Researcher: The target is a PaaI family thioesterase.

Target sequence: MKETNSSILKLVGNDHFSTYCHIELLDVSPGYAKARMLISNEHLNGFGTVHGGAIFTLADFVFGSASTAHGRIAVAINCSIAYLKAAKQGYLTAEAKEIYIGYKLATYIVTITNEENEPIATFQGTAYRKGEKIEELIA

Starting binder: SEEEYRRISRLLLSGYSAWENNKDLKASLKAFEEAFERASKLAAQGDEEGRELKTAAILGIQWLIRKANQ

Predicted structure:
């Protein structure tokens, strides 16, 4: 089976919202992705902790990367997140793992940890797998 | 192998220098993409240094695309 080619990297590199959030992809393969986000003041809510929306964005980014790395366009149809511990600084790391993949649907679990490997959040997402290939978007 | 690790490292350096010195998007991307492909084969075999080099190639491509979009 062919490994993920650079097409997924071009697609994620043009993700302007993840760029605004300072998210960096660290690894990607079909059904797997790992990324990190360096916390800055722009991620903080009014209490001085990382905004739940920023945490969601990081989780969604690895979920989308993992699902799309199979080569077909994949779009989120359901996502849920549980916030477990506040974070204030340093890197948050997200890791998406595939639980199930079928012709139309695939399901992922994402874990987000701090630099001490403490769980910050857990996320579950389901993607709808379209017939189109990601090369059609970047051509 | 140690030769393959050095080859991937040279590709990464070439990717950065092609953009830094010449703003040559095509050459830079080609070098990073080859580094990514080679490192991915090593990582798929469980080679930890290959995994680290794969990450470096991924970071290089992200950096390049973000620079080119500015």
């Amino acid at each position: 089976m062919k490994e993920t080619n650079s097409s997924i990297l071009k697609l994620v590199g043009n993700d302007h919202f993840s760029t605004y959030c300072h998210i960096e992809l660290l690894d990607v393969s079909p059904g797997y992705a790992k990324a990190r986000m360096l916390i800055s003041n722009e991620h903080l809510n009014g209490f001085g902790t990382v905004h739940g929306g920023a945490i969601f964005t990081l989780a969604d980014f690895v979920f989308g990367s993992a699902s799309t790395a199979h080569g077909r366009i994949a779009v989120a149809i359901n996502c849920s997140i549980a916030y477990l511990k506040a974070a204030k600084q340093g890197y948050l790391t997200a890791e998406a793992k595939e639980i199930y993949i079928g012709y139309k649907l695939a399901t992922y679990i994402v874990t987000i940890t701090n630099e001490e490997n403490e769980p910050i959040a857990t996320f579950q997402g389901t993607a709808y797998r379209k017939g189109e290939k990601i090369e059609e978007l970047i051509a | 192998s140690e030769e393959e690790y050095r080859r991937i490292s040279r590709l990464l350096l070439s990717g950065y220098s092609a953009w830094e010195n010449n703003k040559d998007l095509k050459a830079s991307l080609k070098a990073f993409e080859e580094a990514f492909e080679r490192a991915s084969k090593l990582a798929a075999q469980g080679d930890e240094e290959g995994r680290e080099l794969k990450t470096a190639a991924i970071l290089g491509i992200q950096w390049l695309i973000r620079k080119a979009n500015q």

Modeller: Every structure and binding effect discussed here is predicted by computation, not measured.

Researcher: Say whether E33Y+R51M+T55N+R66K raises binding.

Modeller: It doesn't; predicted binding falls sharply, with no reliable placement on the target. In the starting design, binder Glu33 forms a salt bridge with target Lys10, Thr55 hydrogen-bonds to the backbone of target Leu26, and Arg66 bonds to target Thr19 and the Ile23 backbone. Disturbing these polar links together may be too much.

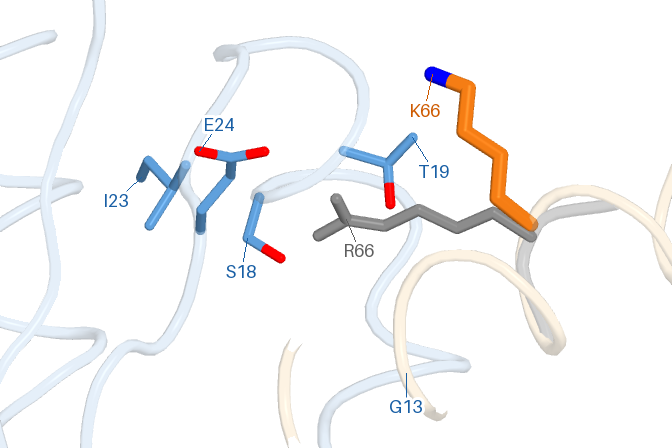
R66K overlaid on the earlier pose near target Thr19 and Ile23, with the old side chain gray, the new orange and target residues blue. Here and below, any dashes link polar atoms that lie close in one sampled model; some don't hold up in repeat predictions, and the text doesn't count them.

Researcher: Is binding enhanced by F36Y+K54M+I61P+Q62N?

Modeller: No, it is predicted to be greatly diminished, and the pose is uncertain. Methionine cannot keep binder Lys54's salt bridge to target Asp27, and asparagine may fall short of the target Leu25 backbone that Gln62 bonds to. Proline probably also distorts the binder's third helix.

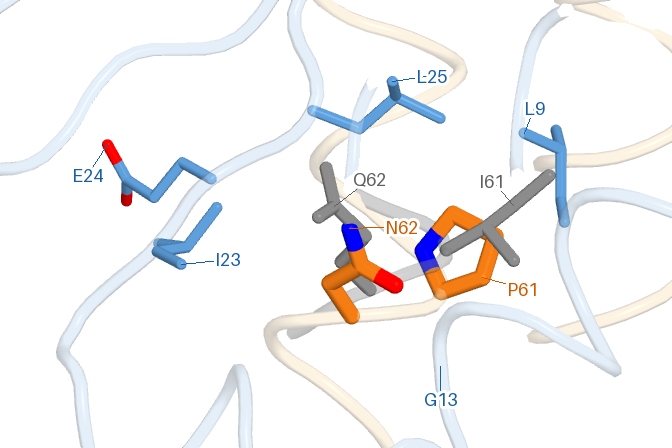
Q62N and I61P overlaid on the earlier pose near target Leu9 and Leu25.

Researcher: After L29Y+F36V+L59A+I65L, how well does this binder bind?

Modeller: Probably far less well, with no dependable pose. Binder Phe36 lies against Thr4, Ser6 and Leu9 of the target, and Leu59 against its Glu24. Valine and alanine would cover less of that surface.

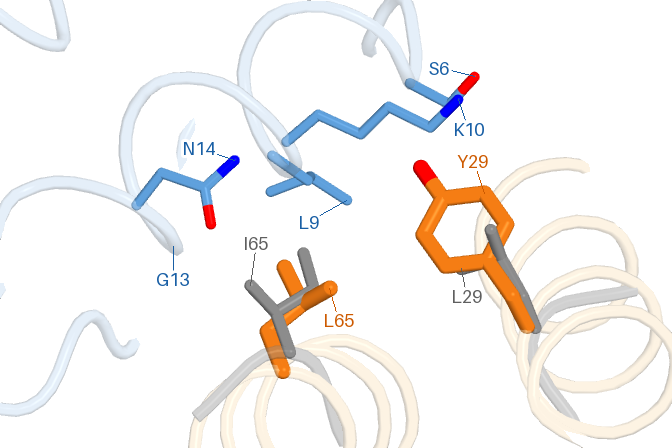
I65L and L29Y beside target Lys10 and Gly13.

Researcher: Does the F36L+I58M+L59E+I61K variant lose affinity?

Modeller: Yes, much predicted affinity is lost, along with a definite pose. Binder Phe36, Ile58 and Ile61 gather around target Leu9. Lysine would bring charge into that hydrophobic cluster, while the new Glu59 might repel target Glu24.

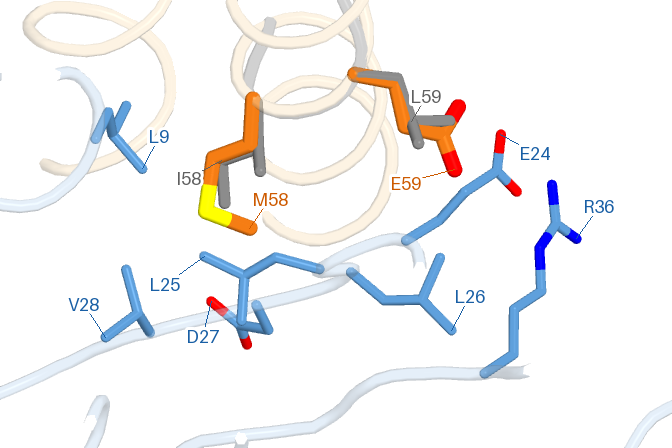
L59E and I58M overlaid on the earlier pose near target Glu24 and Leu25.

Researcher: Would swapping the running best for E33S+F36Y improve our hit?

Modeller: No, the prediction is a major setback, without a credible complex. Serine gives up binder Glu33's charge pairing with target Lys10, and tyrosine adds a hydroxyl to the ring beside target Leu9. Either could be responsible.

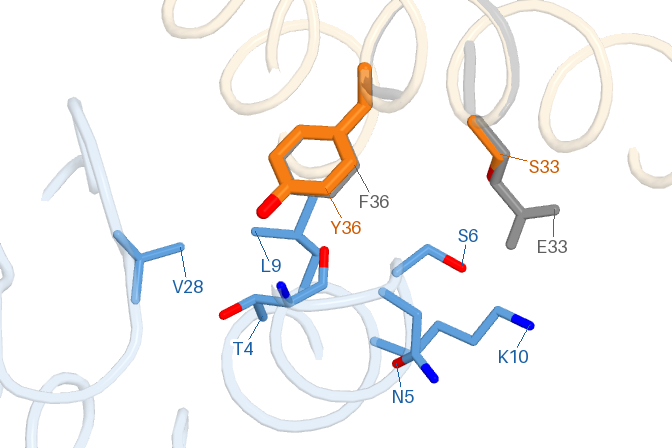
F36Y and E33S overlaid on the earlier pose near target Ser6, Leu9 and Lys10.

Researcher: Which direction does affinity move with F36H+I61Y+Q62S+N69L?

Modeller: Steeply downward in the prediction, and the binder's placement is unclear. Leucine cannot reproduce binder Asn69's side-chain hydrogen bond to target Asn14, and serine is much shorter than Gln62. Histidine and tyrosine may also fit poorly around target Leu9.

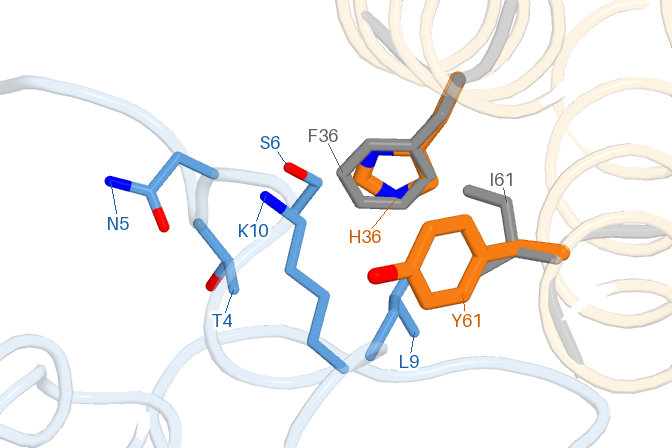
F36H and I61Y overlaid on the earlier pose near target Ser6 and Leu9.

Researcher: Say whether F36Y+I58S raises binding.

Modeller: It doesn't; modelled binding drops heavily, with no convincing pose. Binder Ile58 spans target Leu9 in a helix and Leu25 and Asp27 in a strand. A small, polar serine would likely leave a gap there, though Tyr36 may share the blame.

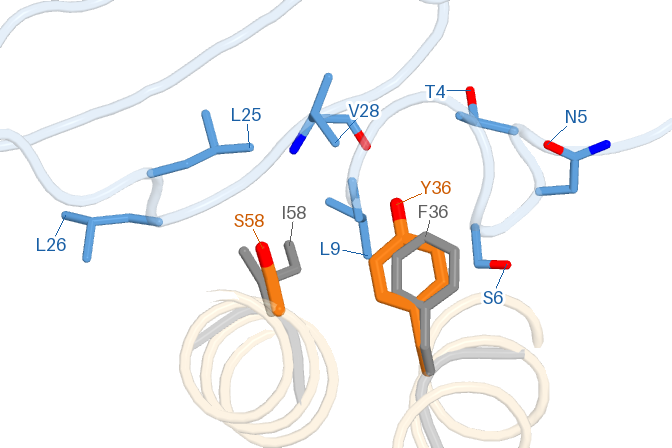
I58S and F36Y overlaid on the earlier pose near target Leu9 and Leu25.

Researcher: Does E33K+F36Q+T55S+L59M enhance binding?

Modeller: No, computed binding is much diminished and the docking is unreliable. Binder Lys33 would face target Lys10, turning attraction into likely repulsion, and Gln36 removes the aromatic cover over target Leu9.

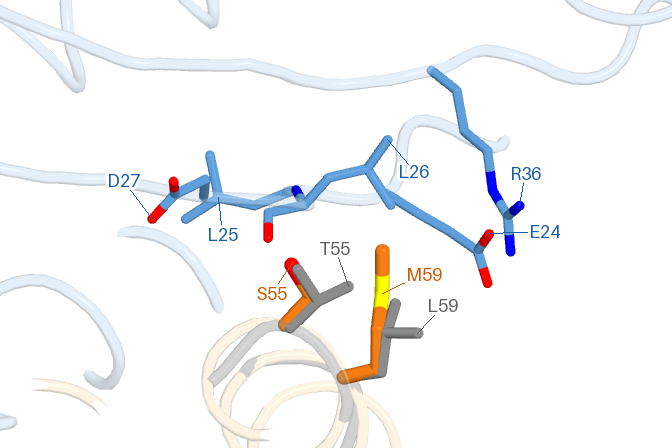
L59M and T55S overlaid on the earlier pose near target Glu24 and Leu26.

Researcher: How well does the binder bind after L29Y+K54N+T55V+R66Y?

Modeller: Probably much less well; no clear pose emerges. Asn54 lacks the charge to pair with target Asp27, Val55 has no hydroxyl for the target Leu26 backbone, and Tyr66 replaces another hydrogen-bonding side chain. The binder plausibly loses its hold along the target strand.

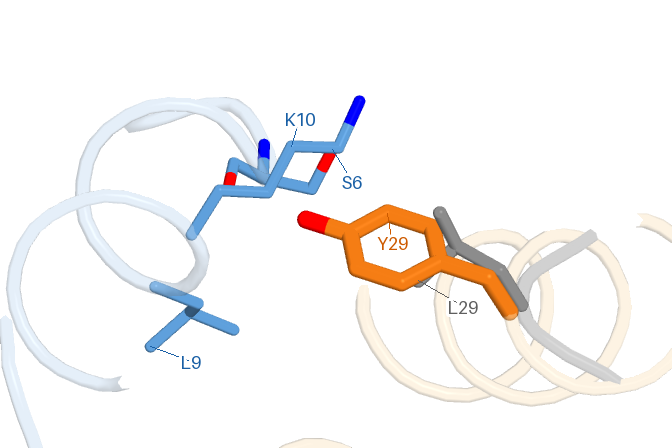
L29Y overlaid on the earlier pose near target Lys10.

Researcher: Does L29A+K54R+L59Q+I65K cost affinity?

Modeller: Yes, a great deal by prediction, leaving the pose in doubt. Arg54 keeps its positive charge, but binder Leu29 and Ile65 both rest against target Lys10. Alanine would withdraw packing there, and lysine would add a like charge.

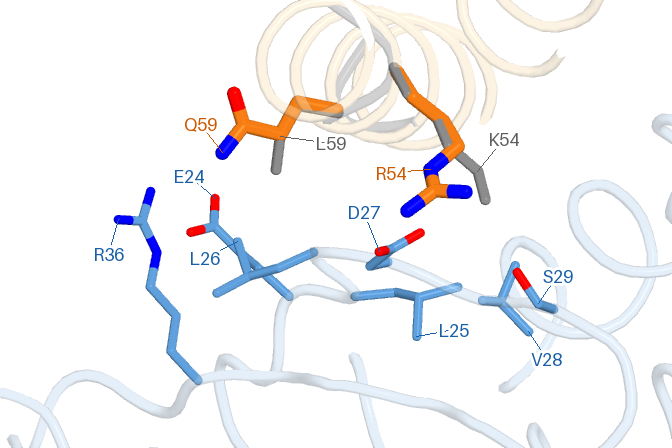
K54R and L59Q overlaid on the earlier pose near target Glu24 and Asp27.

Researcher: Would moving to L25F+L29E+E33D+I65F improve our hit?

Modeller: Yes, it is a predicted improvement and becomes the running best. Binder Ile65 lay against target Lys10 and Gly13; Phe65 covers Gly13 and Asn14. Glycine has no side chain, so a flat ring may settle well there. Binder Phe36 now reaches target Val28, and Gln62 reaches target Val12.

The gain comes although Asp33 only rests on target Ser6, without the earlier hydrogen bond or salt bridge. Binder Glu29 just grazes target Lys10, and Phe25 makes no lasting contact. No single change can take the credit.

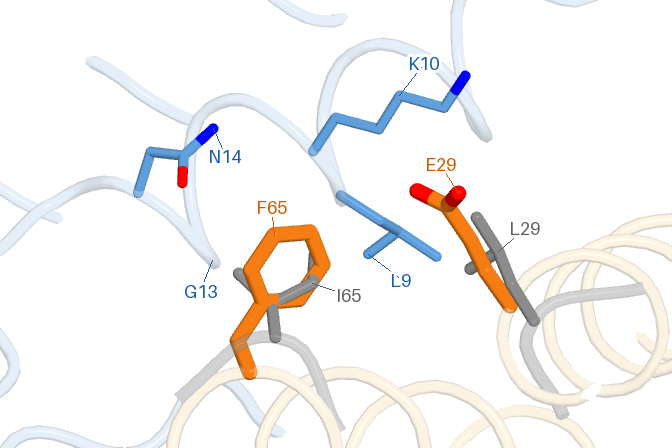
I65F and L29E beside target Lys10, Gly13 and Asn14.

Researcher: Which way does affinity move with K54I+T55W?

Modeller: Far downward, by prediction, with no settled pose. Isoleucine loses binder Lys54's bonds to target Asp27 and the Val28 backbone, while bulky tryptophan may crowd target Leu26. Hydrophobic bulk seems a poor substitute for these polar contacts.

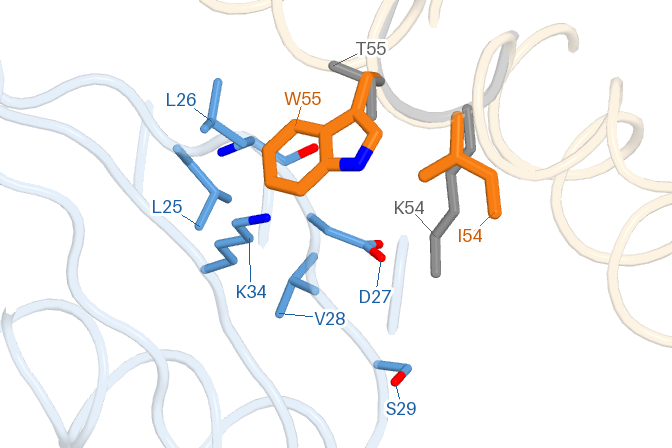
K54I and T55W overlaid on the earlier pose near target Leu26 and Asp27.

Researcher: Say whether Y5K raises binding.

Modeller: It does in the prediction, so it joins the running best. Neither tyrosine nor lysine at this position in the binder's first helix stays in touch with the target, so the contacts don't explain the gain.

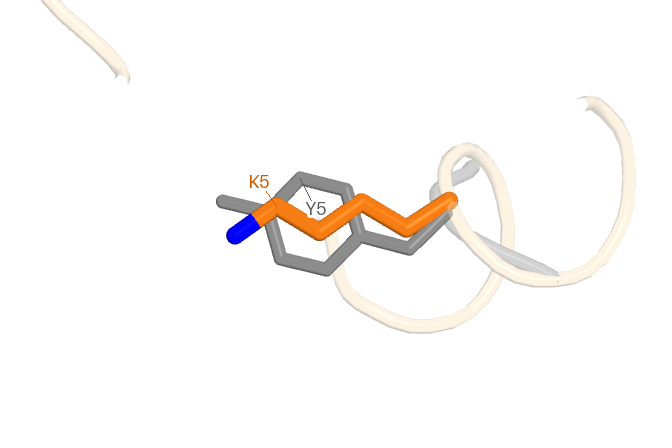
Y5K, with no target residue close enough to be drawn.

Researcher: Is binding enhanced by E37Q+R51H+K54I+L59Y?

Modeller: No, it is expected to be severely diminished, with no trustworthy pose. Binder Glu37 and Arg51 only brush the target. Lys54, however, bonds to target Asp27, Val28 and Ser29 in the running best, so its loss is a likely cause.

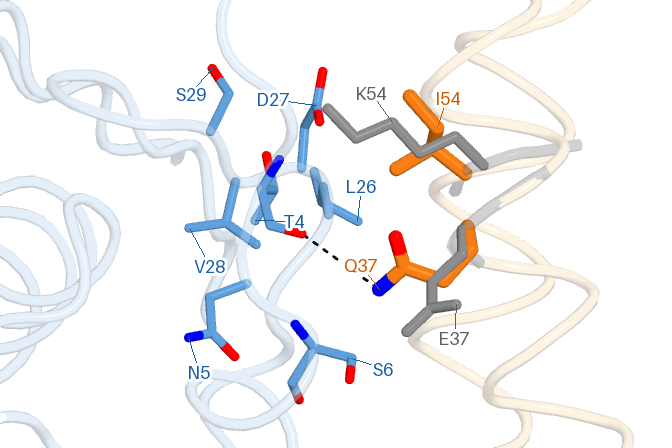
K54I and E37Q beside target Asp27 and Ser6.

Researcher: After D33S+F36D+T55H+I58M, how well does it bind?

Modeller: Probably far less well, and its position is unresolved. In the current running best, binder Asp33 does bond to target Ser6 and Lys10, and serine cannot keep the salt bridge. Asp36 would also put a charge against target Leu9 and Val28, which suit a hydrophobic ring.

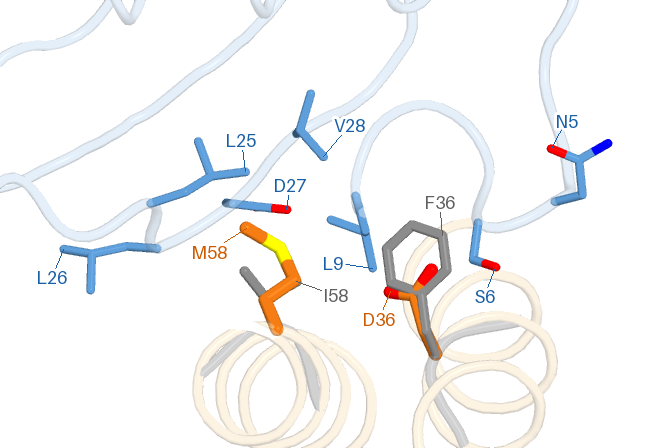
I58M and F36D overlaid on the earlier pose near target Leu9 and Val28.

Researcher: Does the T55I+F65V variant lose affinity?

Modeller: Yes, the predicted loss is large and no firm pose remains. Binder Ile55 lacks threonine's hydroxyl for the target Leu26 backbone, and Val65 probably cannot cover target Gly13 and Asn14 as phenylalanine does.

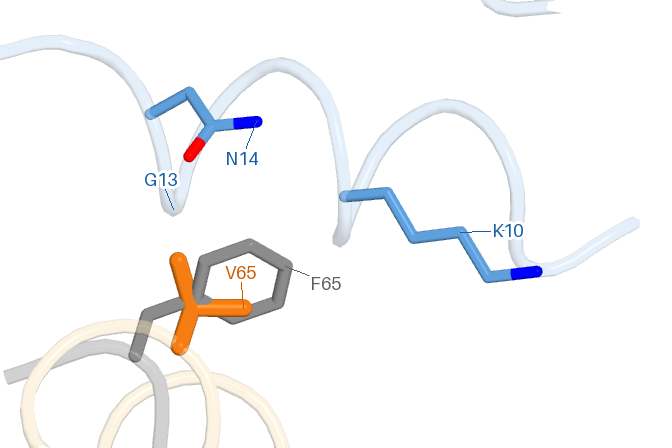
F65V beside target Gly13 and Asn14.

Researcher: Would adopting A56E+I61V improve our hit?

Modeller: Yes, the modelled result is an improvement, and both changes enter the running best. Binder Val61 touches target Leu9 just as isoleucine did, while position 56 has no persistent target contact before or after. The smaller side chain may fit more comfortably, but the contacts don't settle which change helps.

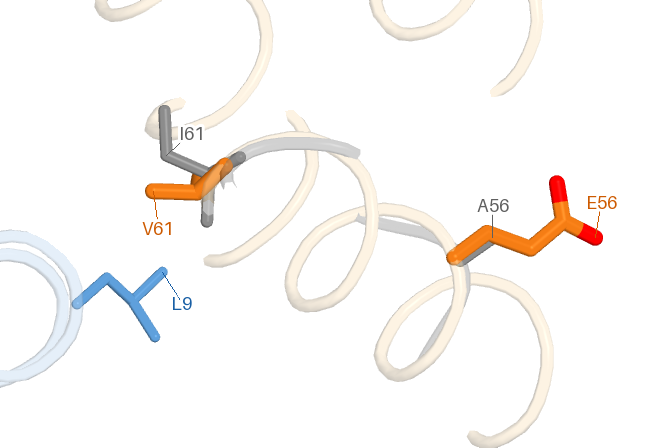
I61V and A56E, with target Leu9.

Researcher: Where does affinity go with F36Y+E37K+T55V+F65Y?

Modeller: Sharply downward in the prediction, though this variant keeps a pose. Binder Tyr36 loses target Val28, and Tyr65 loses target Lys10. Val55 still touches target Leu26 but drops the backbone hydrogen bond. Lys37 gives up Glu37's hydrogen bond to target Ser6, and binder Asp33 also leaves that serine. These losses plausibly add up.

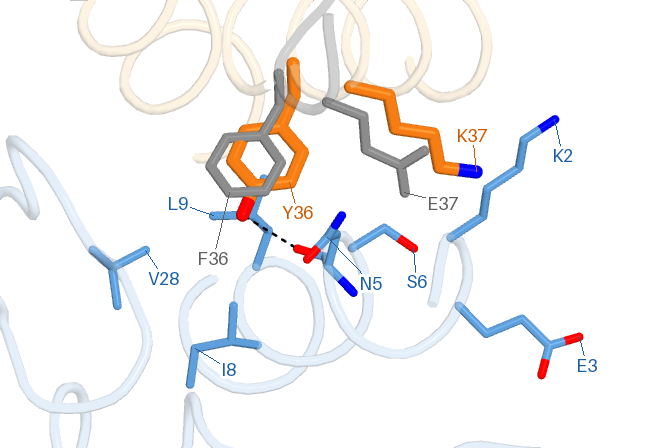
F36Y and E37K beside target Ser6, Leu9 and Val28.

Researcher: Which design is best overall?

Modeller: The one carrying Y5K+L25F+L29E+E33D+A56E+I61V+I65F. It is predicted to bind far better than the start, with a confidently modelled interface.

Final sequence: SEEEKRRISRLLLSGYSAWENNKDFKASEKAFDEAFERASKLAAQGDEEGRELKTEAILGVQWLFRKANQ

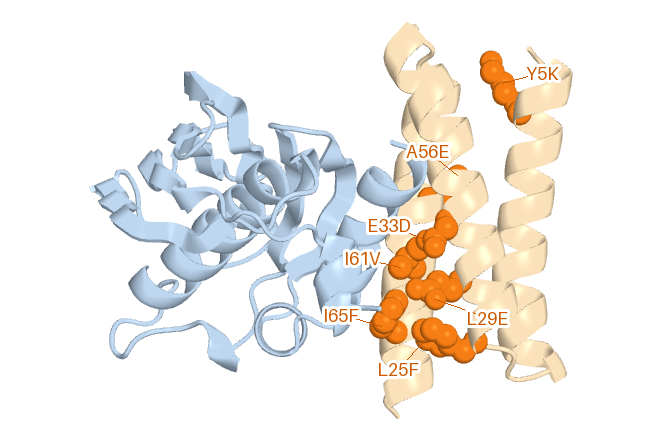
The final complex, with the target pale blue, the binder pale orange and side chains that differ from the start as orange spheres.

Researcher: What does this target want from a binder?

Modeller: The predictions favor hydrophobic cover around target Leu9, from binder Phe36, Ile58 and Val61, and a flat Phe65 over target Gly13. Along the target strand, they favor binder Lys54 pairing with Asp27, and Thr55 and Gln62 hydrogen-bonding to the backbone of Leu26 and Leu25. At the edges, the binder's acidic Asp33 and Glu37 meet target Ser6, Leu59 rests on target Glu24, and Arg66 on target Thr19.

They disfavor charged or polar groups in the hydrophobic cluster, added positive charge near target Lys10, proline within the third helix, and removing the hydrogen-bonding groups that face the strand. Every variant replacing binder Phe36, Lys54 or Thr55 is predicted to bind far worse, but each carries several changes, so these individual preferences remain inferences.